This target, a bacterial toxin or one domain of it, poses a problem of mixed chemistry. Its site is a largely helical surface where nonpolar side chains lie among several arginines, so a binder has to cover oily patches while accommodating positive charge nearby.

The target sequence: MTLYKLTAAAEADLREIARYTRRQWGVAQSRDYARRLTSCFQNIADSEVVPRPFPDISPDLLVMRCEHHFIFYLHPQGQKPEIIAVLHERMDMIARLWGRML

The starting design, a 75-residue helical minibinder: MTAKELYELFSEKYKDELAHNPIFIFALALLDELSDDELKEFFLDLIEYLGSSGNEDLREIAREMLDLYKKEFGE

Backbone model:
């Protein structure tokens, strides 16, 4: 049905982003950010991004930048991409991802 | 029916279709903090996204959502 999947951790990341953007910039900007994230996820699913490996964590892990966040995902051949994290660009990526890959 | 009740209805009915969409996730995360008018704006964003889909099943959901939106809020 959908062109991509999110892990529970990635869904939690989005919920935190919703609250943060609303508090910092207001509802209109939070809506705009959700639309931009939707476009980024769609581009991953449509293979419209050049895959970037993030081998520090796993040889299969891919990353793209979307606005102020990095989207971390897996895209096994012949399968839907699975988004495992949406992390602000200033976060410690390895620390955040390590708990999700274990 | 309120916008919150409408989101709850569609969350139950179309869980598999909507659960991974950031617009839907944002609206649900903010559900208790937003006014009815603010939630309506998220609802319209979601309708537009689903209605532009190449997937006929998603477009049908968008039509149902738009019809209900007009019935409840377009008067």
């Amino acid at each position: 049905m959908t062109l991509y999947k999110l892990t529970a951790a990635a869904e939690a990341d989005l919920r935190e982003i919703a609250r943060y953007t609303r508090r910092q910039w207001g509802v209109a900007q939070s809506r705009d950010y959700a639309r931009r994230l939707t476009s980024c996820f769609q581009n991953i699913a449509d293979s419209e991004v050049v895959p970037r490996p993030f081998p520090d964590i796993s040889p299969d892990l891919l990353v793209m930048r979307c606005e102020h966040h990095f989207i971390f995902y897996l895209h096994p051949q012949g399968q839907k991409p699975e988004i495992i994290a949406v992390l602000h660009e200033r976060m410690d990526m390895i620390a955040r991802l390590w708990g999700r890959m274990l | 029916m309120t916008a919150k009740e409408l989101y709850e209805l569609f969350s139950e009915k179309y869980k598999d279709e909507l659960a991974h969409n950031p617009i839907f996730i944002f609206a649900l995360a903010l559900l208790d903090e937003l006014s009815d008018d603010e939630l309506k704006e998220f609802f319209l964003d979601l309708i537009e996204y689903l209605g532009s889909s190449g997937n006929e099943d998603l477009r049908e959901i968008a039509r149902e959502m738009l019809d209900l939106y007009k019935k409840e809020f377009g008067e």

Every structure and outcome described here is a computational prediction, with no measurement behind it. Each mutant is made from the best design so far and compared with it. Substitutions are always in the binder, and the residues they contact belong to the target.

## Mutant 1: helices 2 and 3

What happens with P22D, E41I and F42L?

Result: The mutant ranks far worse, and no reliable pose emerges. In the starting design, binder Pro22 in helix 2 rests against the target's Leu14, Ala34, Leu37, Thr38 and Phe41. In helix 3, Glu41 and Phe42 touch target Arg31, the glutamate forming a salt bridge. Putting a charge on a mostly nonpolar patch and removing that bridge could both be costly.

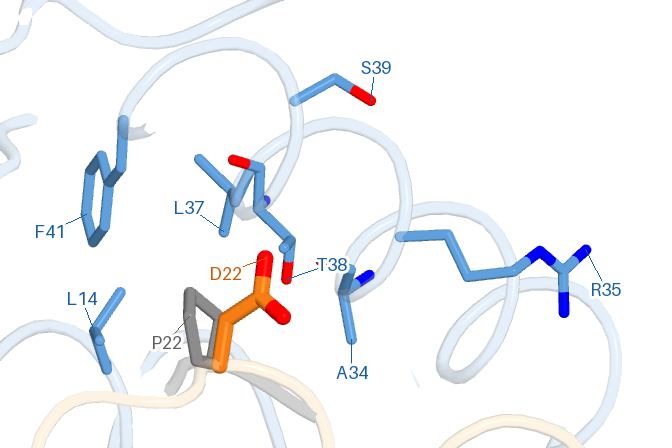
P22D, laid onto the earlier pose near target Leu14, Leu37 and Phe41, with the old side chain gray, the new one orange and target residues blue. In every panel, a dashed line is a polar contact in that particular model; the discussion ignores those that don't recur across predictions.

## Mutant 2: helices 1 and 3

How does the design respond to A3M, K15H and E41D?

Result: Predicted affinity rises, and this becomes the best design so far. The shorter Asp41 keeps both the packing and the salt bridge with target Arg31. Positions 3 and 15, in helix 1, have no persistent target contact before or after, and binder His20 loses a hydrogen bond to the Leu6 backbone. These contacts do not explain the gain.

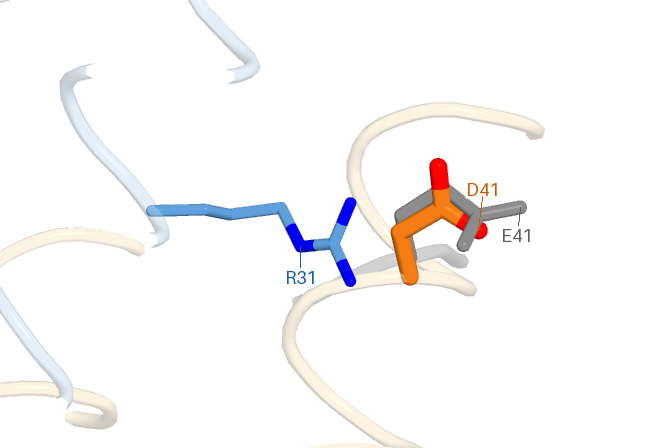
E41D beside target Arg31.

## Mutant 3: positions 22, 42 and 45

What do P22Y, F42D and D45Q do?

Result: The mutant is predicted to bind far worse, with no dependable placement. Tyrosine may be too bulky for the spot that Pro22 fills. In helix 3, Phe42 no longer offers its ring to target Arg31, and neutral glutamine cannot replace the salt bridges from Asp45 to Arg31 and Arg35.

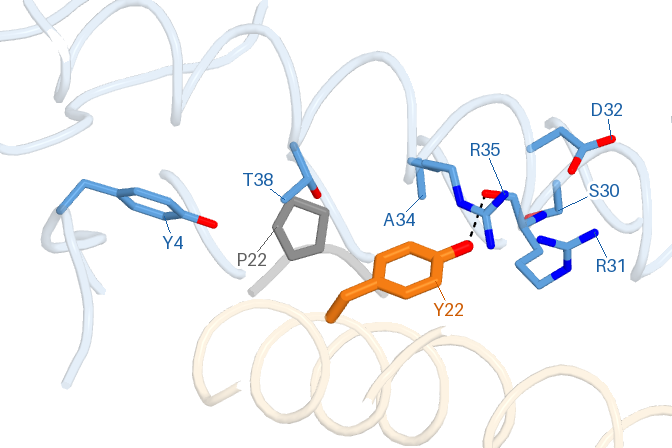
P22Y with target Tyr4, Ala34, Arg35 and Thr38.

## Mutant 4: across three helices

How do Y7F, E33R, D36E and Y49N fare together?

Result: The mutant ranks better, and all four substitutions are carried forward. Arg33, in helix 2, trades a salt bridge with target Arg22 for packing against it, despite the like charges. Asn49, in helix 3, only grazes Thr38 and Gln42, where tyrosine packed and hydrogen-bonded. Positions 7 and 36 stay off the interface. Elsewhere, binder Asp45 gains packing on Arg31 and Asn55 hydrogen-bonds to the Met1 backbone, which may offset the losses.

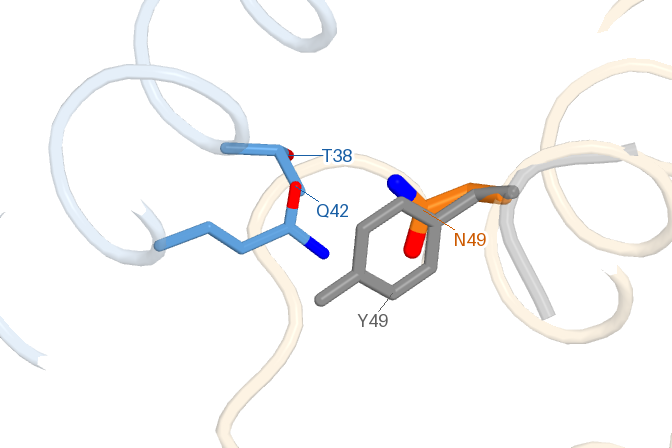
Y49N near target Thr38 and Gln42.

## Mutant 5: positions 19, 23 and 57

What follows from A19E, I23P and D57N?

Result: Predicted affinity falls steeply. Binder Ile23, in helix 2, covers the target's Ala34 and Arg35, whereas proline reaches only Ala34 and might also disturb the helix. Asn57, in helix 4, loses the aspartate's contact with Met1. Position 19 remains marginal, with its new acid just brushing the target's Glu11.

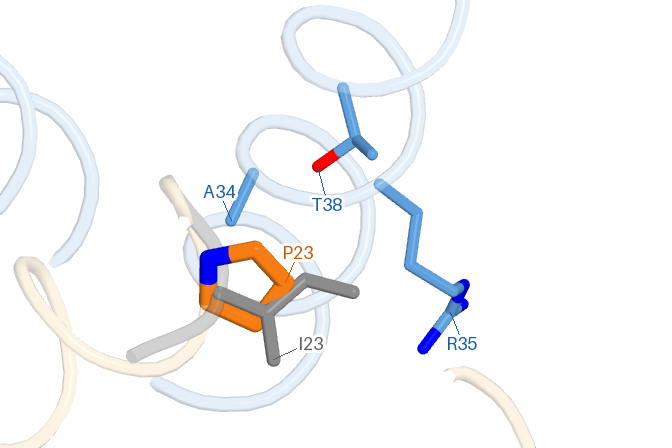
I23P with target Ala34, Arg35 and Thr38.

## Mutant 6: positions 30, 33 and 41

What is the effect of L30I, R33E and D41Y?

Result: The ranking is essentially unchanged, and the best design so far stays. In helix 2, Ile30 covers the target's Ala18, Arg19 and Arg22 as leucine did. Glu33 restores the salt bridge to Arg22, while Tyr41 still touches Arg31 but cannot pair with its charge. The gain and loss may cancel, or neither bridge may matter much.

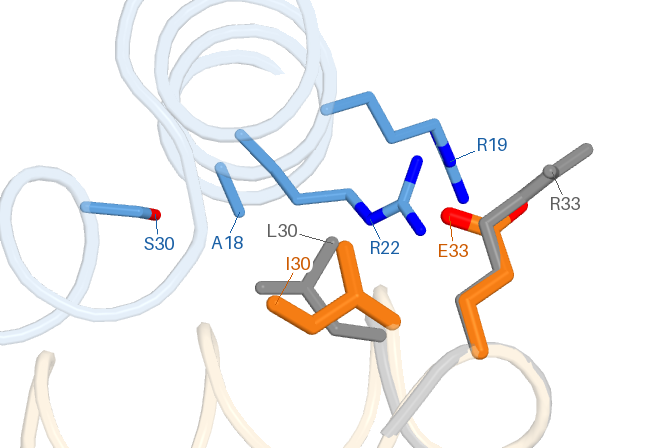
L30I and R33E with target Ala18, Arg19 and Arg22.

## Mutant 7: three tyrosines

How does the binder take F26Y, R33Y and E38Y?

Result: It ranks far worse. Binder Phe26, in helix 2, sits among the target's Leu14, Ile17, Ala18, Ser30, Ala34 and Leu37. Tyrosine loses Leu14, perhaps because this largely nonpolar pocket accommodates a hydroxyl poorly. Binder Tyr33 makes only glancing contact with Arg22, while Tyr38, in helix 3, keeps the contact with Val27.

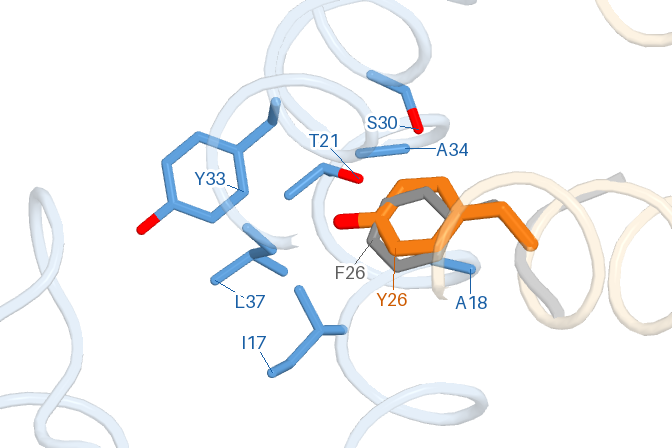
F26Y among target Ile17, Ala18, Ser30, Ala34 and Leu37.

## Mutant 8: positions 26, 38 and 45

Where do F26L, E38R and D45V lead?

Result: Predicted binding is far worse, and the binder adopts a different pose. Leu26 now meets the target's Phe54, Phe72, Ile94 and Leu97. Arg38 leaves Val27 to pair with Asp60, and Val45 touches Ile57. A smaller pocket residue and the loss of acids near the arginines plausibly undermine the original placement.

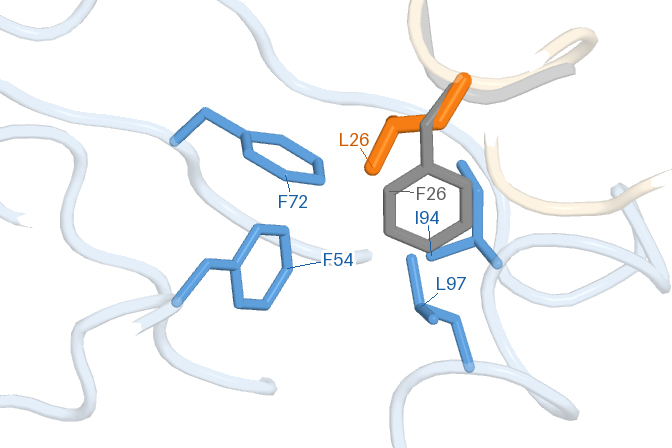
F26L near target Phe54, Phe72, Ile94 and Leu97, with the old binder laid onto the new pose.

## Mutant 9: positions 22, 26 and 41

What comes of P22D, F26Y and D41A?

Result: The mutant ranks far worse. Asp22 hydrogen-bonds to the target's Tyr4 and Thr38, and Tyr26 to Thr21 and Ser30, but both lose Leu14 and Leu37. Ala41 gives up the Arg31 salt bridge, and binder His20 lets go of Thr2 and Tyr4. The new hydrogen bonds apparently cannot repay these losses.

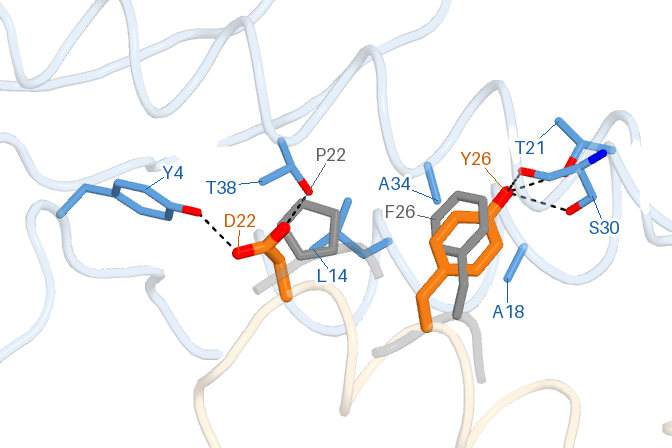
F26Y and P22D with target Tyr4, Leu14, Thr21, Ser30 and Thr38.

## Mutant 10: loops and helices

What happens with H20M, F26M, L34Y and D45Y?

Result: Predicted affinity drops sharply, and the complex cannot be modelled with confidence. The substitutions affect the loop contacts of His20 with the target's Thr2 and Tyr4 and of Leu34 with Val27. They also remove the ring at position 26 and the charge at 45. With so much altered, no single cause can be singled out.

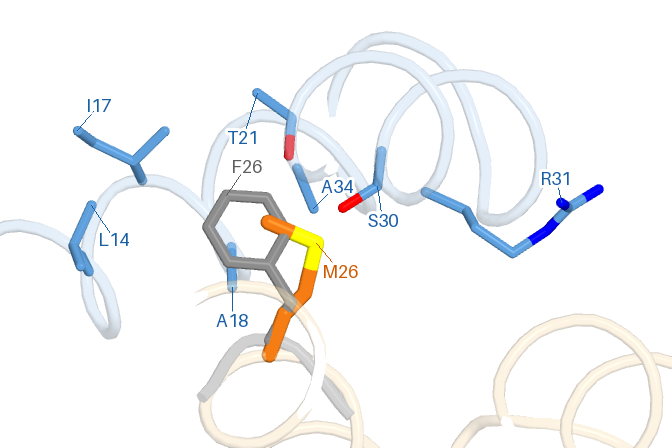
F26M, laid onto the earlier pose near target Leu14, Ile17, Ala18 and Ala34.

## Mutant 11: within helix 2

How do I23V, F26L and A29P fare?

Result: This mutant ranks far worse and has no trustworthy pose. Valine and leucine stay nonpolar but offer less surface than Ile23 and Phe26. Proline replaces Ala29, which lay against target Arg15, and probably distorts the helix, since it lacks the backbone NH needed for helical hydrogen bonding.

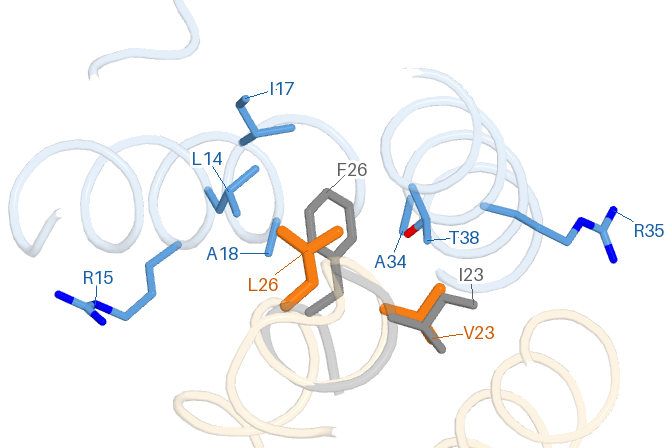
F26L and I23V with target Leu14, Ile17, Ala34 and Arg35.

## Mutant 12: along helix 2

What do I23V, I25L, F26Y and L30T do?

Result: The mutant is predicted to bind far worse, although most contacts survive. Val23 still meets the target's Ala34 and Arg35, Leu25 meets Leu14, and Thr30 meets Ala18, Arg19 and Arg22. Tyr26 again loses Leu14. Smaller side chains at 23 and 30 may fit less snugly, but the contacts only partly explain so large a fall.

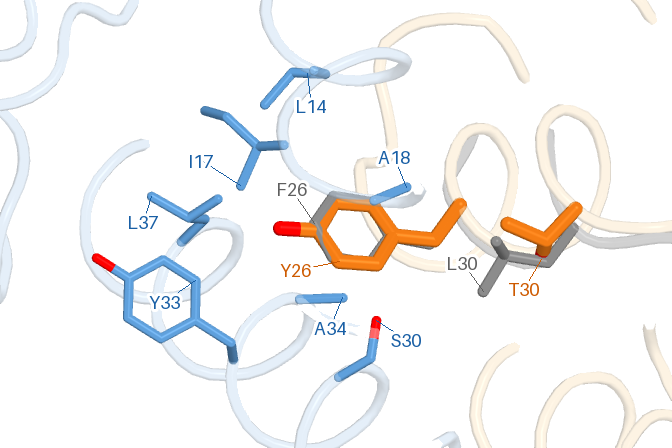
F26Y and L30T with target Leu14, Ile17, Ala18 and Leu37.

## Mutant 13: positions 19, 34, 45 and 49

What is the effect of A19V, L34K, D45E and N49S?

Result: Predicted affinity falls a long way. Glu45 still touches the target's Arg31 and Arg35 but forms neither salt bridge, suggesting that reach matters as well as charge. Lys34 keeps the contact with Val27 while bringing positive charge toward an arginine-rich surface. Val19 and Ser49 remain peripheral.

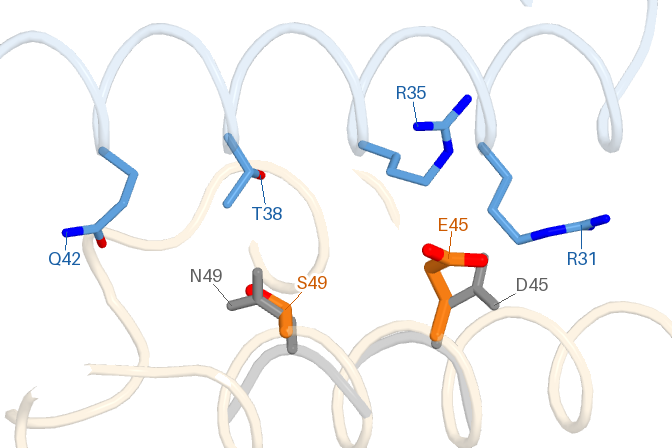
D45E and N49S with target Arg31, Arg35, Thr38 and Gln42.

## Mutant 14: positions 17, 26, 33 and 41

How does the design respond to E17A, F26Y, R33D and D41H?

Result: It ranks worse. Ala17, in helix 1, loses the glutamate's contact with target Met1, Tyr26 once more misses Leu14, and His41 touches Arg31 without a salt bridge. Asp33 has a backbone hydrogen bond with Arg22 in place of packing. Binder His20 exchanges its hydrogen bond with Tyr4 for one with Leu6. Several modest losses may add up.

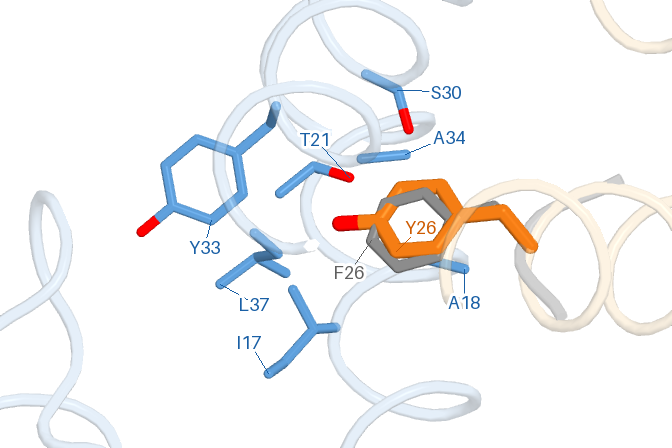
F26Y with target Ile17, Ala18, Ser30, Ala34 and Leu37.

## Mutant 15: positions 20, 23 and 30

What follows from H20K, I23F and L30D?

Result: The ranking is far worse. Lys20 forms a salt bridge with target Glu11, and Asp30 forms one with Arg22, but Asp30 no longer covers Ala18 and Arg19. The larger Phe23 keeps Ala34 and Arg35, while its neighbour Pro22 loses Leu14. Packing seems to be worth more here than the added ion pairs.

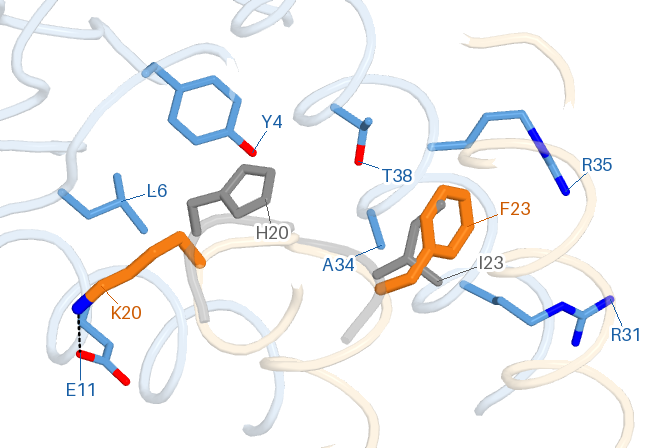
H20K and I23F with target Tyr4, Glu11, Ala34 and Arg35.

## Mutant 16: positions 26, 29, 38 and 49

What comes of F26M, A29N, E38D and N49Q?

Result: Predicted binding is far worse. Flexible Met26 keeps the target's Ile17, Ala18 and Ala34 but loses Leu14, Ser30 and Leu37, probably leaving the pocket underfilled. Asn29 adds hydrogen bonds to Arg19 and the Arg15 backbone, while binder Leu30 loses Arg19. Asp38 stays on Val27, and Gln49 packs against Thr38.

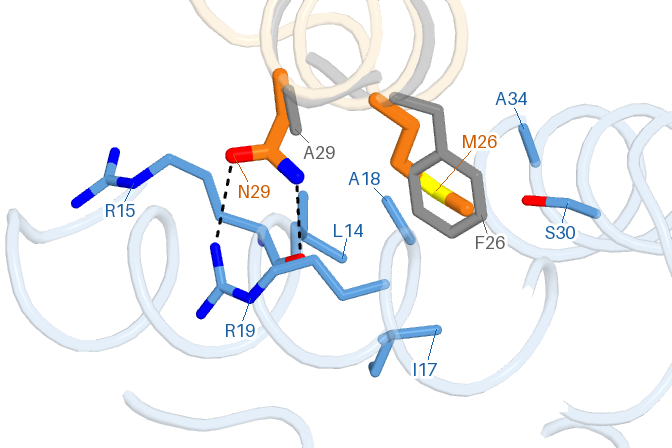
F26M and A29N with target Leu14, Arg15, Ile17, Ala18 and Arg19.

## What this target wants

The best design overall is mutant 4, carrying A3M, Y7F, K15H, E33R, D36E, E41D and Y49N. It ranks far better than the start, and its interface is predicted with confidence.

Its sequence: MTMKELFELFSEKYHDELAHNPIFIFALALLDRLSEDELKDFFLDLIENLGSSGNEDLREIAREMLDLYKKEFGE

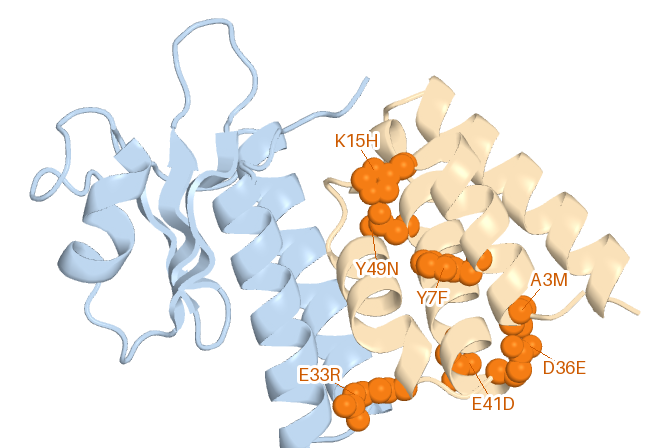
The final complex, with the target pale blue, the binder pale orange and the side chains that differ from the start as orange spheres.

Because substitutions always came in groups, preferences at single positions are inferences. The predictions favor a nonpolar face on binder helix 2. Phe26 fills the pocket lined by the target's Leu14, Ile17 and Leu37, and every mutant with tyrosine, leucine or methionine there ranks worse. Around it, they favor compact Pro22 beside target Phe41, Ile23 over Ala34 and Arg35, small Ala29 against Arg15, and leucine or isoleucine at 30.

At the edges, they favor Asp45 paired with the target's Arg31 and Arg35, Phe42 against Arg31, Leu34 on Val27, and His20 alongside Thr2 and Tyr4. Binder positions 33 and 41 look more tolerant, and 49 does not appear to need a large ring.

The predictions argue against new prolines in helix 2, against lengthening or neutralising Asp45, and against trading nonpolar packing for extra hydrogen bonds or salt bridges.